# Side-chain changes in a minibinder against glycine cleavage system protein H

The starting design is a 63-residue minibinder that lays three strands and their adjoining loops against glycine cleavage system protein H from Nitrososphaerota. All structures and binding effects described here are computed, and none is measured.

Target: MEVVWKMAAVSALVGKLFTSKASHGMWVRFEQGDDVSEILARVGLLKEAAESVGTIEFVRVLPKGRLVTRGHPFGSVEHGMRVMLLRSPVSGWIVEVNERLRGRPELINEDPYGEGWIAVLRPINYEEDARYFGEVAK

Starting design: MDELIKKLAELASKGRIRVVMYFNDDGELRVALLRRDSEGDDQFFLETVEEAIEKAEEILANQ

Here is the predicted structure of the unmutated complex.
Amino acid sequence: MEVVWKMAAVSALVGKLFTSKASHGMWVRFEQGDDVSEILARVGLLKEAAESVGTIEFVRVLPKGRLVTRGHPFGSVEHGMRVMLLRSPVSGWIVEVNERLRGRPELINEDPYGEGWIAVLRPINYEEDARYFGEVAK
Amino acid sequence: MDELIKKLAELASKGRIRVVMYFNDDGELRVALLRRDSEGDDQFFLETVEEAIEKAEEILANQ
Repeated sequence: MEVVWKMAAVSALVGKLFTSKASHGMWVRFEQGDDVSEILARVGLLKEAAESVGTIEFVRVLPKGRLVTRGHPFGSVEHGMRVMLLRSPVSGWIVEVNERLRGRPELINEDPYGEGWIAVLRPINYEEDARYFGEVAK
Repeated sequence: MDELIKKLAELASKGRIRVVMYFNDDGELRVALLRRDSEGDDQFFLETVEEAIEKAEEILANQ
């Protein structure tokens, strides 16, 4: 019974794209993990944020397994002399890093909501993180 | 603070380290050290300029 209610609540969040007050310029999308009760947070740069940096030439992300705190930097992107620190929309462990960005960092500019994703995290408390979320405008 | 920033800038130039100063959510100054072409860690998030100097010295000593 409670498992069904938790799964329904997770389902209501899955697939939606949010911004966060804790992470200026980034989007976060909740996704269902391998287990139906597991939620993962995919993160990347909003199109406008990527444009403000320029064509991204280099991306850094802390390695898989690192614990990051909501609002704290976990990576960076660069264009020329311009650098933007990537602050996490959630508190959680980094579980995946987009390896394509090593050879093609400009994917962040070209397909920011698709192939240009930066990291996937496993949130400690996605309900607490969601309190900072806003909707991405249609 | 001017002398510490100059020291950090000298170390960063020597080590090919990019320095980013930023403010956290509580308005406190923080420092990020960013590297390229490293097999190890390529970014460090430090709480003070003094800690950033120490980290930069560590990086140079290991090259």

The binder's first strand reaches target Glu78, Val83 and Leu85. Its second strand and the following loop meet target Arg60, and its third strand lies against target Leu62, Pro73 and Phe74. Each variant alters the binder and is compared with the parent, the best design so far.

## 1. p.Arg18Val and p.Gln43Val

First-strand Arg18 forms a salt bridge with target Glu78, hydrogen-bonds to the Gly80 backbone and touches Met81 and Val83. Loop residue Gln43 contacts target Arg60, Leu62, Gly75 and the Phe74 backbone. In silico, these changes should lower affinity. Val43 meets target Arg60, Val61 and Leu62, but Val18 holds no lasting contact, and binder Val20, Phe23 and Ala32 lose contacts. Removing arginine's charge and reach is a plausible cause.

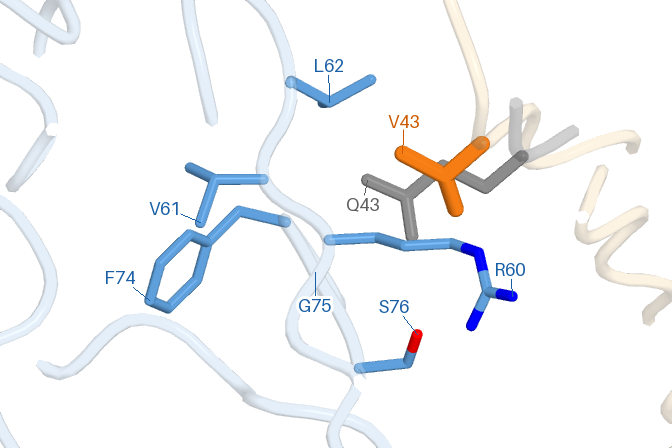
p.Gln43Val near target Arg60, Val61 and Leu62, with the old side chain gray, the new one orange and target residues blue. In every panel, a dashed line is a polar contact in that particular model; a bond that most other predictions lack is treated as absent in the text.

## 2. p.Arg36Ile and p.Asp42Ser

Loop residue Arg36 touches target Phe58 and pairs with Glu78, close to the like-charged Arg60. Asp42, also in a loop, rests against target Arg60 and makes a backbone hydrogen bond to it. In this variant, the predicted interaction is greatly weakened. No reliable binding arrangement emerges, perhaps because both charges near target Arg60 and Glu78 disappear.

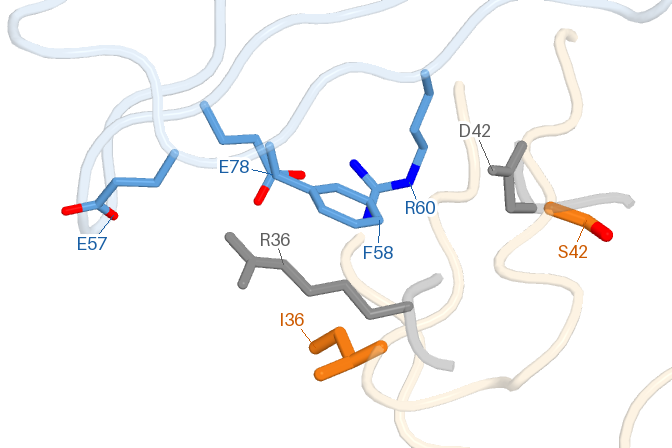
p.Arg36Ile and p.Asp42Ser near target Phe58, Arg60 and Glu78.

## 3. p.Arg36Lys and p.Asp42Gly

The same residues, which contact target Phe58, Glu78 and Arg60, become lysine and glycine. The predicted affinity trails the parent's by far. Lys36 only grazes target Arg60, Gly42 disengages, and binder Gln43 leaves target Leu62. Binder Glu39 picks up target Phe58 and Arg102, which suggests a rearranged loop, possibly loosened by glycine.

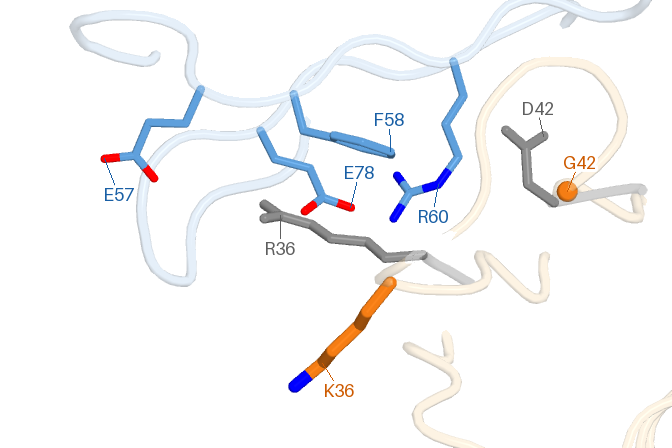
p.Arg36Lys and p.Asp42Gly near target Phe58, Arg60 and Glu78.

## 4. p.Tyr22Lys and p.Asp42Asn

First-strand Tyr22 lies against target Pro73 and Leu85, while Asp42 contacts target Arg60. For predicted binding, the pair is highly detrimental. The binder's placement becomes uncertain. Lysine probably suits the nonpolar patch poorly, and asparagine lacks the negative charge that complements arginine.

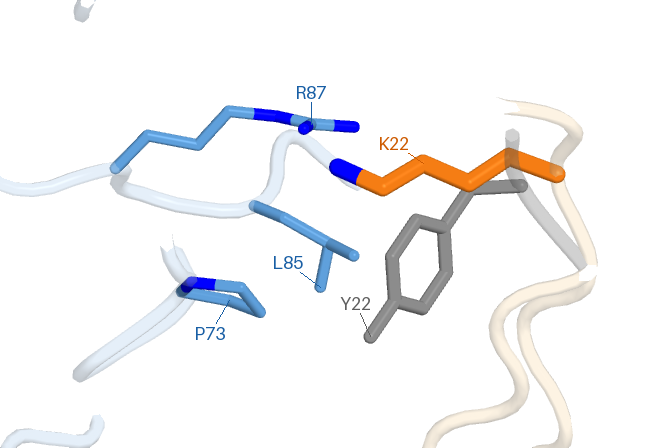
p.Tyr22Lys, overlaid on the parent's pose, near target Pro73 and Leu85.

## 5. p.Tyr22Arg and p.Phe45Trp

Tyr22 and third-strand Phe45 share target Pro73; the former also touches Leu85, the latter Leu62 and Phe74. Relative to the parent, these changes make the modelled interaction much weaker. No dependable complex results. Added charge and a larger ring may disrupt this shared nonpolar surface.

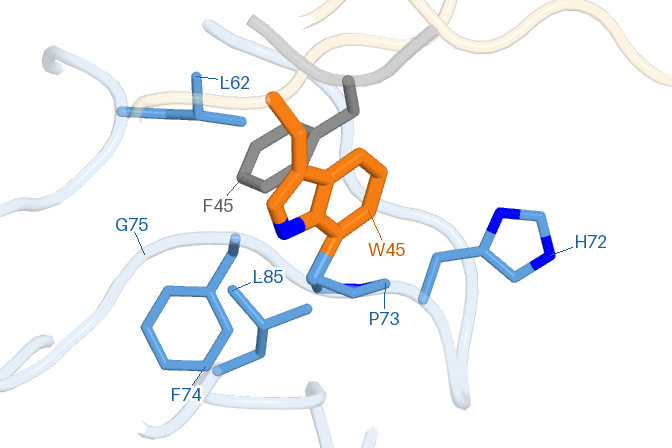
p.Phe45Trp near target Leu62, Pro73 and Phe74.

## 6. p.Tyr22Phe and p.Arg36Lys

Tyr22, beside target Pro73 and Leu85, loses its hydroxyl, while Arg36, beside target Phe58 and Glu78, stays positive. On this prediction, binding would be far weaker, and the docking is unresolved. The parent's contacts do not explain so large an effect from such conservative changes.

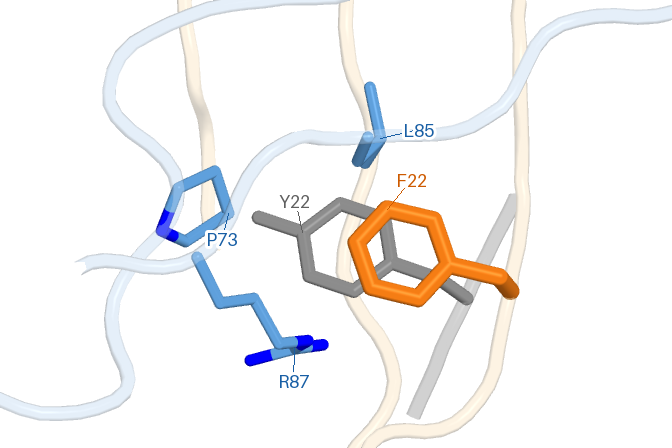
p.Tyr22Phe near target Pro73 and Leu85.

## 7. p.Leu34Arg and p.Asp42Tyr

Second-strand Leu34 touches target Ser76 and Arg60, the latter shared with Asp42. In silico, the pair should lower affinity sharply. The binder finds no convincing position. Placing a positive charge beside target Arg60 while removing a negative one probably causes repulsion.

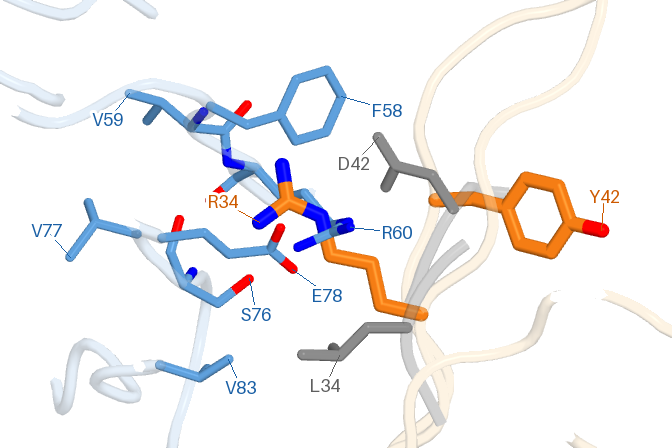
p.Leu34Arg and p.Asp42Tyr, overlaid on the parent's pose, near target Arg60 and Ser76.

## 8. p.Arg35Pro and p.Gln43Val

Second-strand Arg35 makes a backbone hydrogen bond to target Arg60. Gln43 contacts target Arg60, Leu62, Phe74 and Gly75. In this variant, the predicted interaction is strengthened, and it becomes the parent.

Pro35 keeps the backbone bond, and Val43 rests against target Arg60. Binder Asn24 gains target His72 and a hydrogen bond to Arg87, while Leu34 trades target Ser76 for Glu78. Binder Ala32 and Arg36 release target Leu85 and Phe58, respectively. Proline may stiffen the backbone while removing positive charge near target Arg60, although neither change is tested alone.

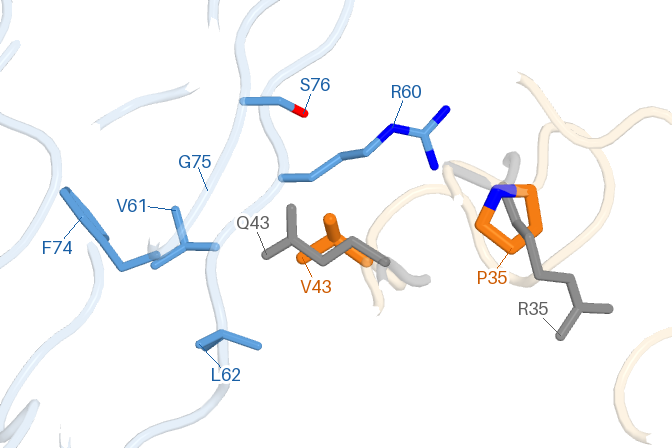
p.Arg35Pro and p.Gln43Val near target Arg60, Val61 and Leu62.

## 9. p.Tyr22Phe and p.Leu34Asn

Tyr22 contacts target Pro73 and Leu85, and Leu34 now sits among target Arg60, Glu78 and Val83. The computed affinity falls well short of the parent's, with no trustworthy binding geometry. Polar asparagine may replace leucine's greasy surface poorly, but the missing tyrosine hydroxyl could also matter.

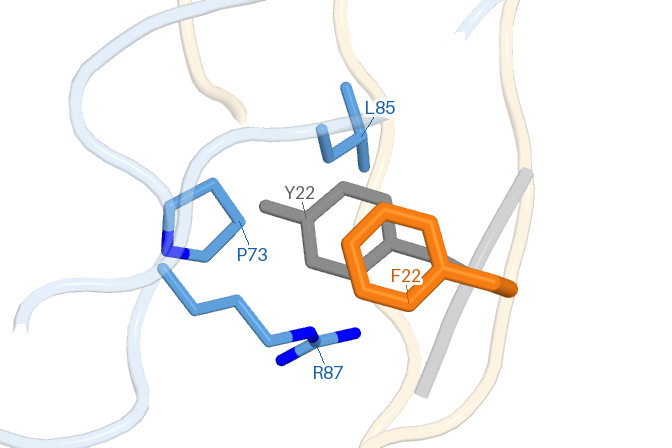
p.Tyr22Phe, overlaid on the parent's pose, near target Pro73 and Leu85.

## 10. p.Arg18Phe and p.Tyr22Asp

Arg18 engages target Glu78, Gly80, Met81 and Val83, while Tyr22 covers target Pro73 and Leu85. As far as predicted binding goes, the pair is very harmful. The complex is poorly defined. Phenylalanine cannot form the salt bridge, and aspartate is probably costly to bury against nonpolar residues.

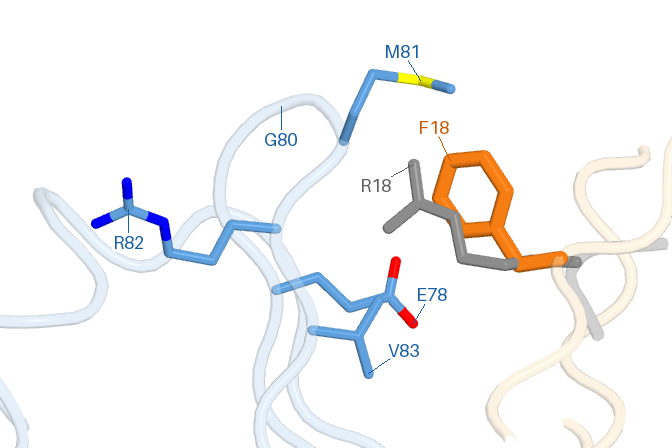
p.Arg18Phe near target Glu78, Gly80 and Val83.

## 11. p.Leu34Ala and p.Phe45Tyr

Leu34 touches target Arg60, Glu78 and Val83; Phe45 touches target Leu62, Pro73, Phe74 and Gly75. Relative to the parent, the modelled interaction is much weaker, and the binder's position is in doubt. Alanine may leave a cavity, and the added hydroxyl may lack room.

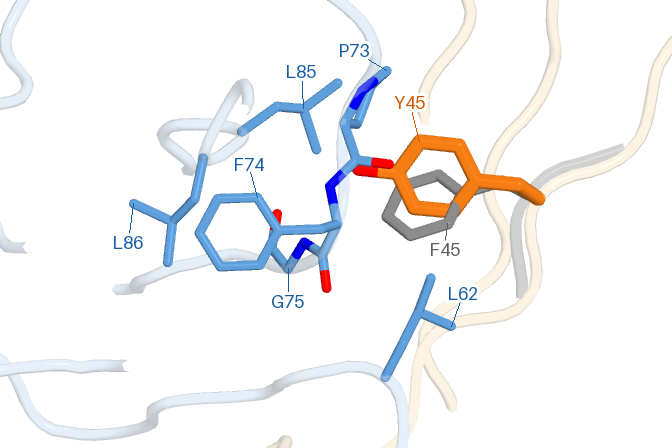
p.Phe45Tyr, overlaid on the parent's pose, near target Leu62, Pro73 and Phe74.

## 12. p.Arg18Ala and p.Phe45Arg

Arg18 pairs with target Glu78, and Phe45 lies against target Leu62 and Pro73 through Gly75. On this prediction, the changes would weaken binding severely. No credible docking remains, plausibly because positive charge leaves an acidic partner and enters a nonpolar patch.

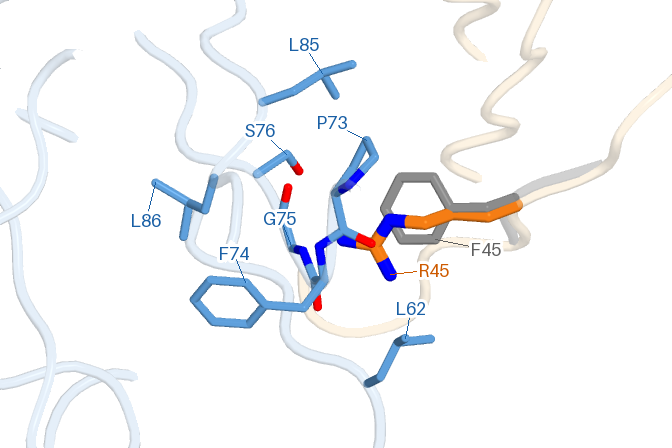
p.Phe45Arg, overlaid on the parent's pose, near target Leu62, Pro73 and Phe74.

## 13. p.Leu34Arg and p.Phe45Tyr

Leu34 borders target Arg60, Glu78 and Val83, while Phe45 borders target Leu62 and Pro73 through Gly75. In silico, this combination should reduce affinity greatly. Placement is again uncertain. Both changes add polarity where close nonpolar contact seems preferred.

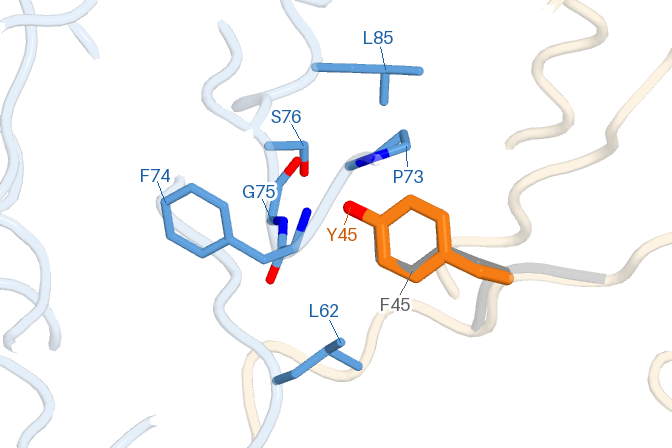
p.Phe45Tyr, overlaid on the parent's pose, near target Leu62, Phe74 and Gly75.

## 14. p.Leu34Ala and p.Val43Ala

Both residues touch target Arg60, and Leu34 also reaches target Glu78 and Val83. In this variant, the predicted interaction is drastically weakened, and no clear arrangement forms. Shortening both side chains probably removes the surface that supports the long stem of target Arg60.

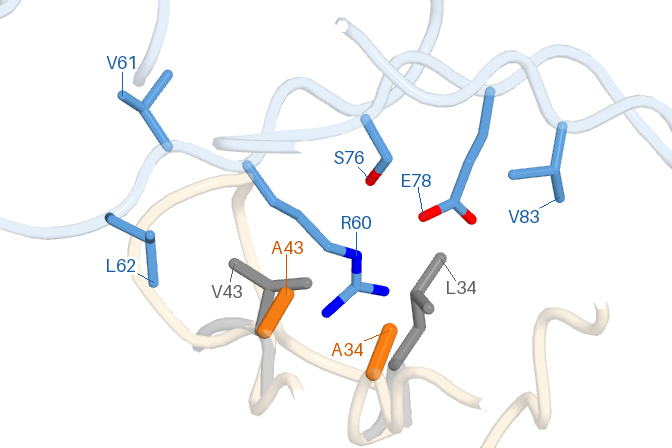
p.Leu34Ala and p.Val43Ala, overlaid on the parent's pose, near target Arg60 and Val83.

## 15. p.Tyr22Trp and p.Leu34Asn

Tyr22 meets target Pro73 and Leu85; Leu34 meets target Arg60, Glu78 and Val83. The expected affinity lies far below the parent's, and the modelled complex is unreliable. Tryptophan may be too large for its site and asparagine too polar for its own.

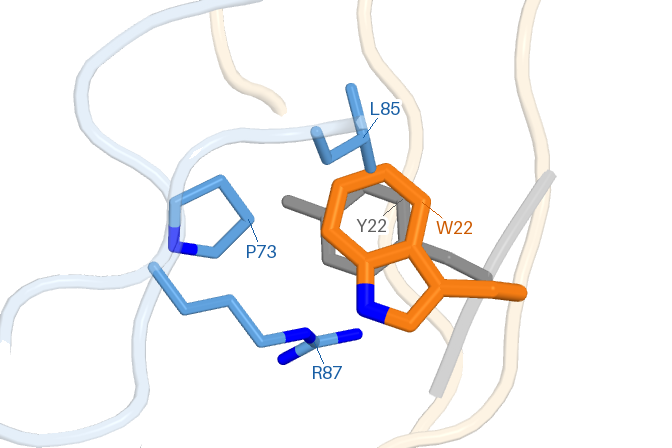
p.Tyr22Trp, overlaid on the parent's pose, near target Pro73 and Leu85.

## 16. p.Phe23Gln and p.Asp41Glu

Loop residue Phe23 makes a backbone hydrogen bond to target Arg87. In another loop, Asp41 forms a salt bridge with target Arg102. For predicted binding, the pair is beneficial, and this variant becomes the parent.

Gln23 preserves the backbone bond. Glu41 switches its salt bridge to target Arg66 and touches Pro63, while binder Asp42 gains contact with target Arg60. Binder Leu34 and Arg36 both release target Glu78. Glutamate's extra reach may account for the gain, but glutamine could contribute too.

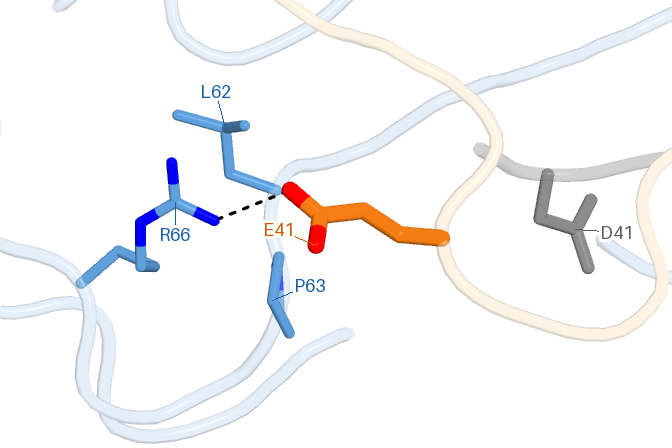
p.Asp41Glu near target Pro63 and Arg66, with the previous binder overlaid on the new pose.

## 17. p.Tyr22Met and p.Val43Tyr

Tyr22 contacts target Pro73 and Leu85, and Val43 now fits against target Arg60, Val61 and Leu62. Relative to the parent, these changes make the computed interaction far weaker. The binder has no well-defined position. Methionine lacks a flat ring, and tyrosine may crowd the space that valine fills.

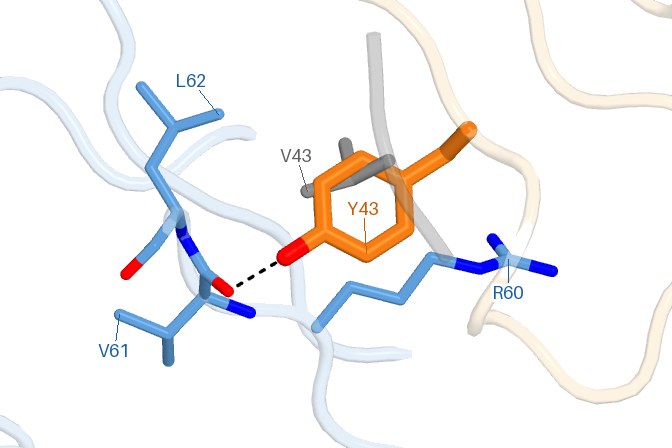
p.Val43Tyr near target Arg60, Val61 and Leu62.

## 18. p.Val20Trp and p.Arg36Asp

First-strand Val20 only brushes target Val83 and Leu85, and Arg36 has marginal contact with target Arg60. On this prediction, binding would be much weaker, with no dependable docking. Such slight contacts explain little, although tryptophan may not fit and aspartate may be repelled by target Glu78.

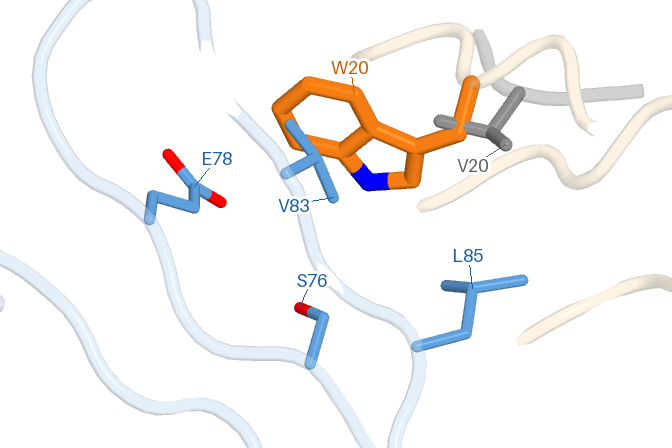
p.Val20Trp near target Val83 and Leu85.

## 19. p.Arg18Lys and p.Pro35Val

Arg18 engages target Glu78, Gly80 and Val83, while Pro35 bonds to target Arg60 through its backbone. In silico, the pair should leave affinity about the same, and the parent is retained.

Lys18 keeps the salt bridge and the hydrogen bond to target Gly80 but loses Val83. Val35 keeps the backbone bond. Binder Leu34 gains target Ser76 and Glu78, and Asp42 exchanges its backbone bond to target Arg60 for a salt bridge. Preserving the main polar contacts at both changed positions probably explains the tolerance.

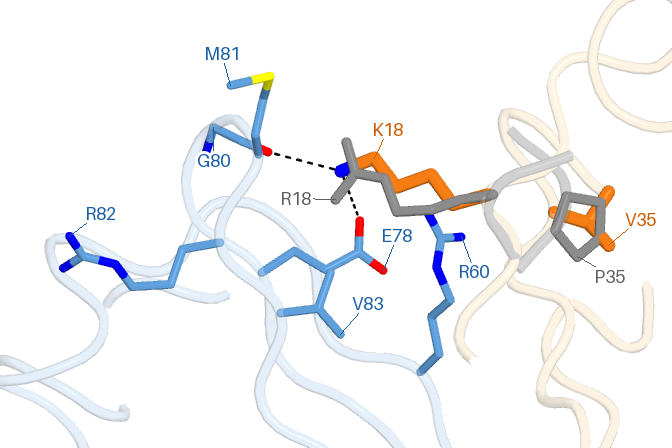
p.Arg18Lys and p.Pro35Val near target Arg60, Glu78 and Gly80.

## The final design and what the target favors

Variant 16 is the best overall, carrying p.Phe23Gln, p.Arg35Pro, p.Asp41Glu and p.Gln43Val. Its interface is confidently modelled, and its predicted binding is far stronger than that of the starting design.

Final design: MDELIKKLAELASKGRIRVVMYQNDDGELRVALLPRDSEGEDVFFLETVEEAIEKAEEILANQ

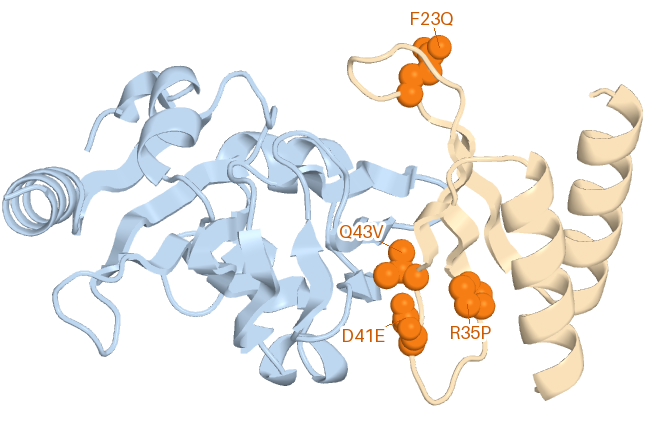
The final complex, with the target pale blue, the binder pale orange and side chains that differ from the start as orange spheres.

Because all changes come in pairs, individual preferences remain inferences. The predictions favor a closely fitted nonpolar core: binder Tyr22 against target Pro73 and Leu85, Phe45 against target Leu62 and Pro73 through Gly75, and Leu34 against target Arg60 and Val83. Compact Val43 suits the stretch from target Arg60 to Leu62.

Around this core, they favor a long, positive side chain at binder position 18 for target Glu78, glutamate at 41 for target Arg66, and aspartate at 42 beside target Arg60. Binder Asn24 hydrogen-bonds to target His72 and Arg87. Positions 23 and 35 bond through their backbones and accept different side chains, with proline or valine serving at 35.

The predictions argue against adding charge or bulk to the core, shrinking Leu34, or removing the charge at position 18. Even conservative replacements warrant caution, since every variant altering binder Tyr22, Leu34, Arg36, Asp42 or Phe45 is predicted to bind far more weakly than its parent.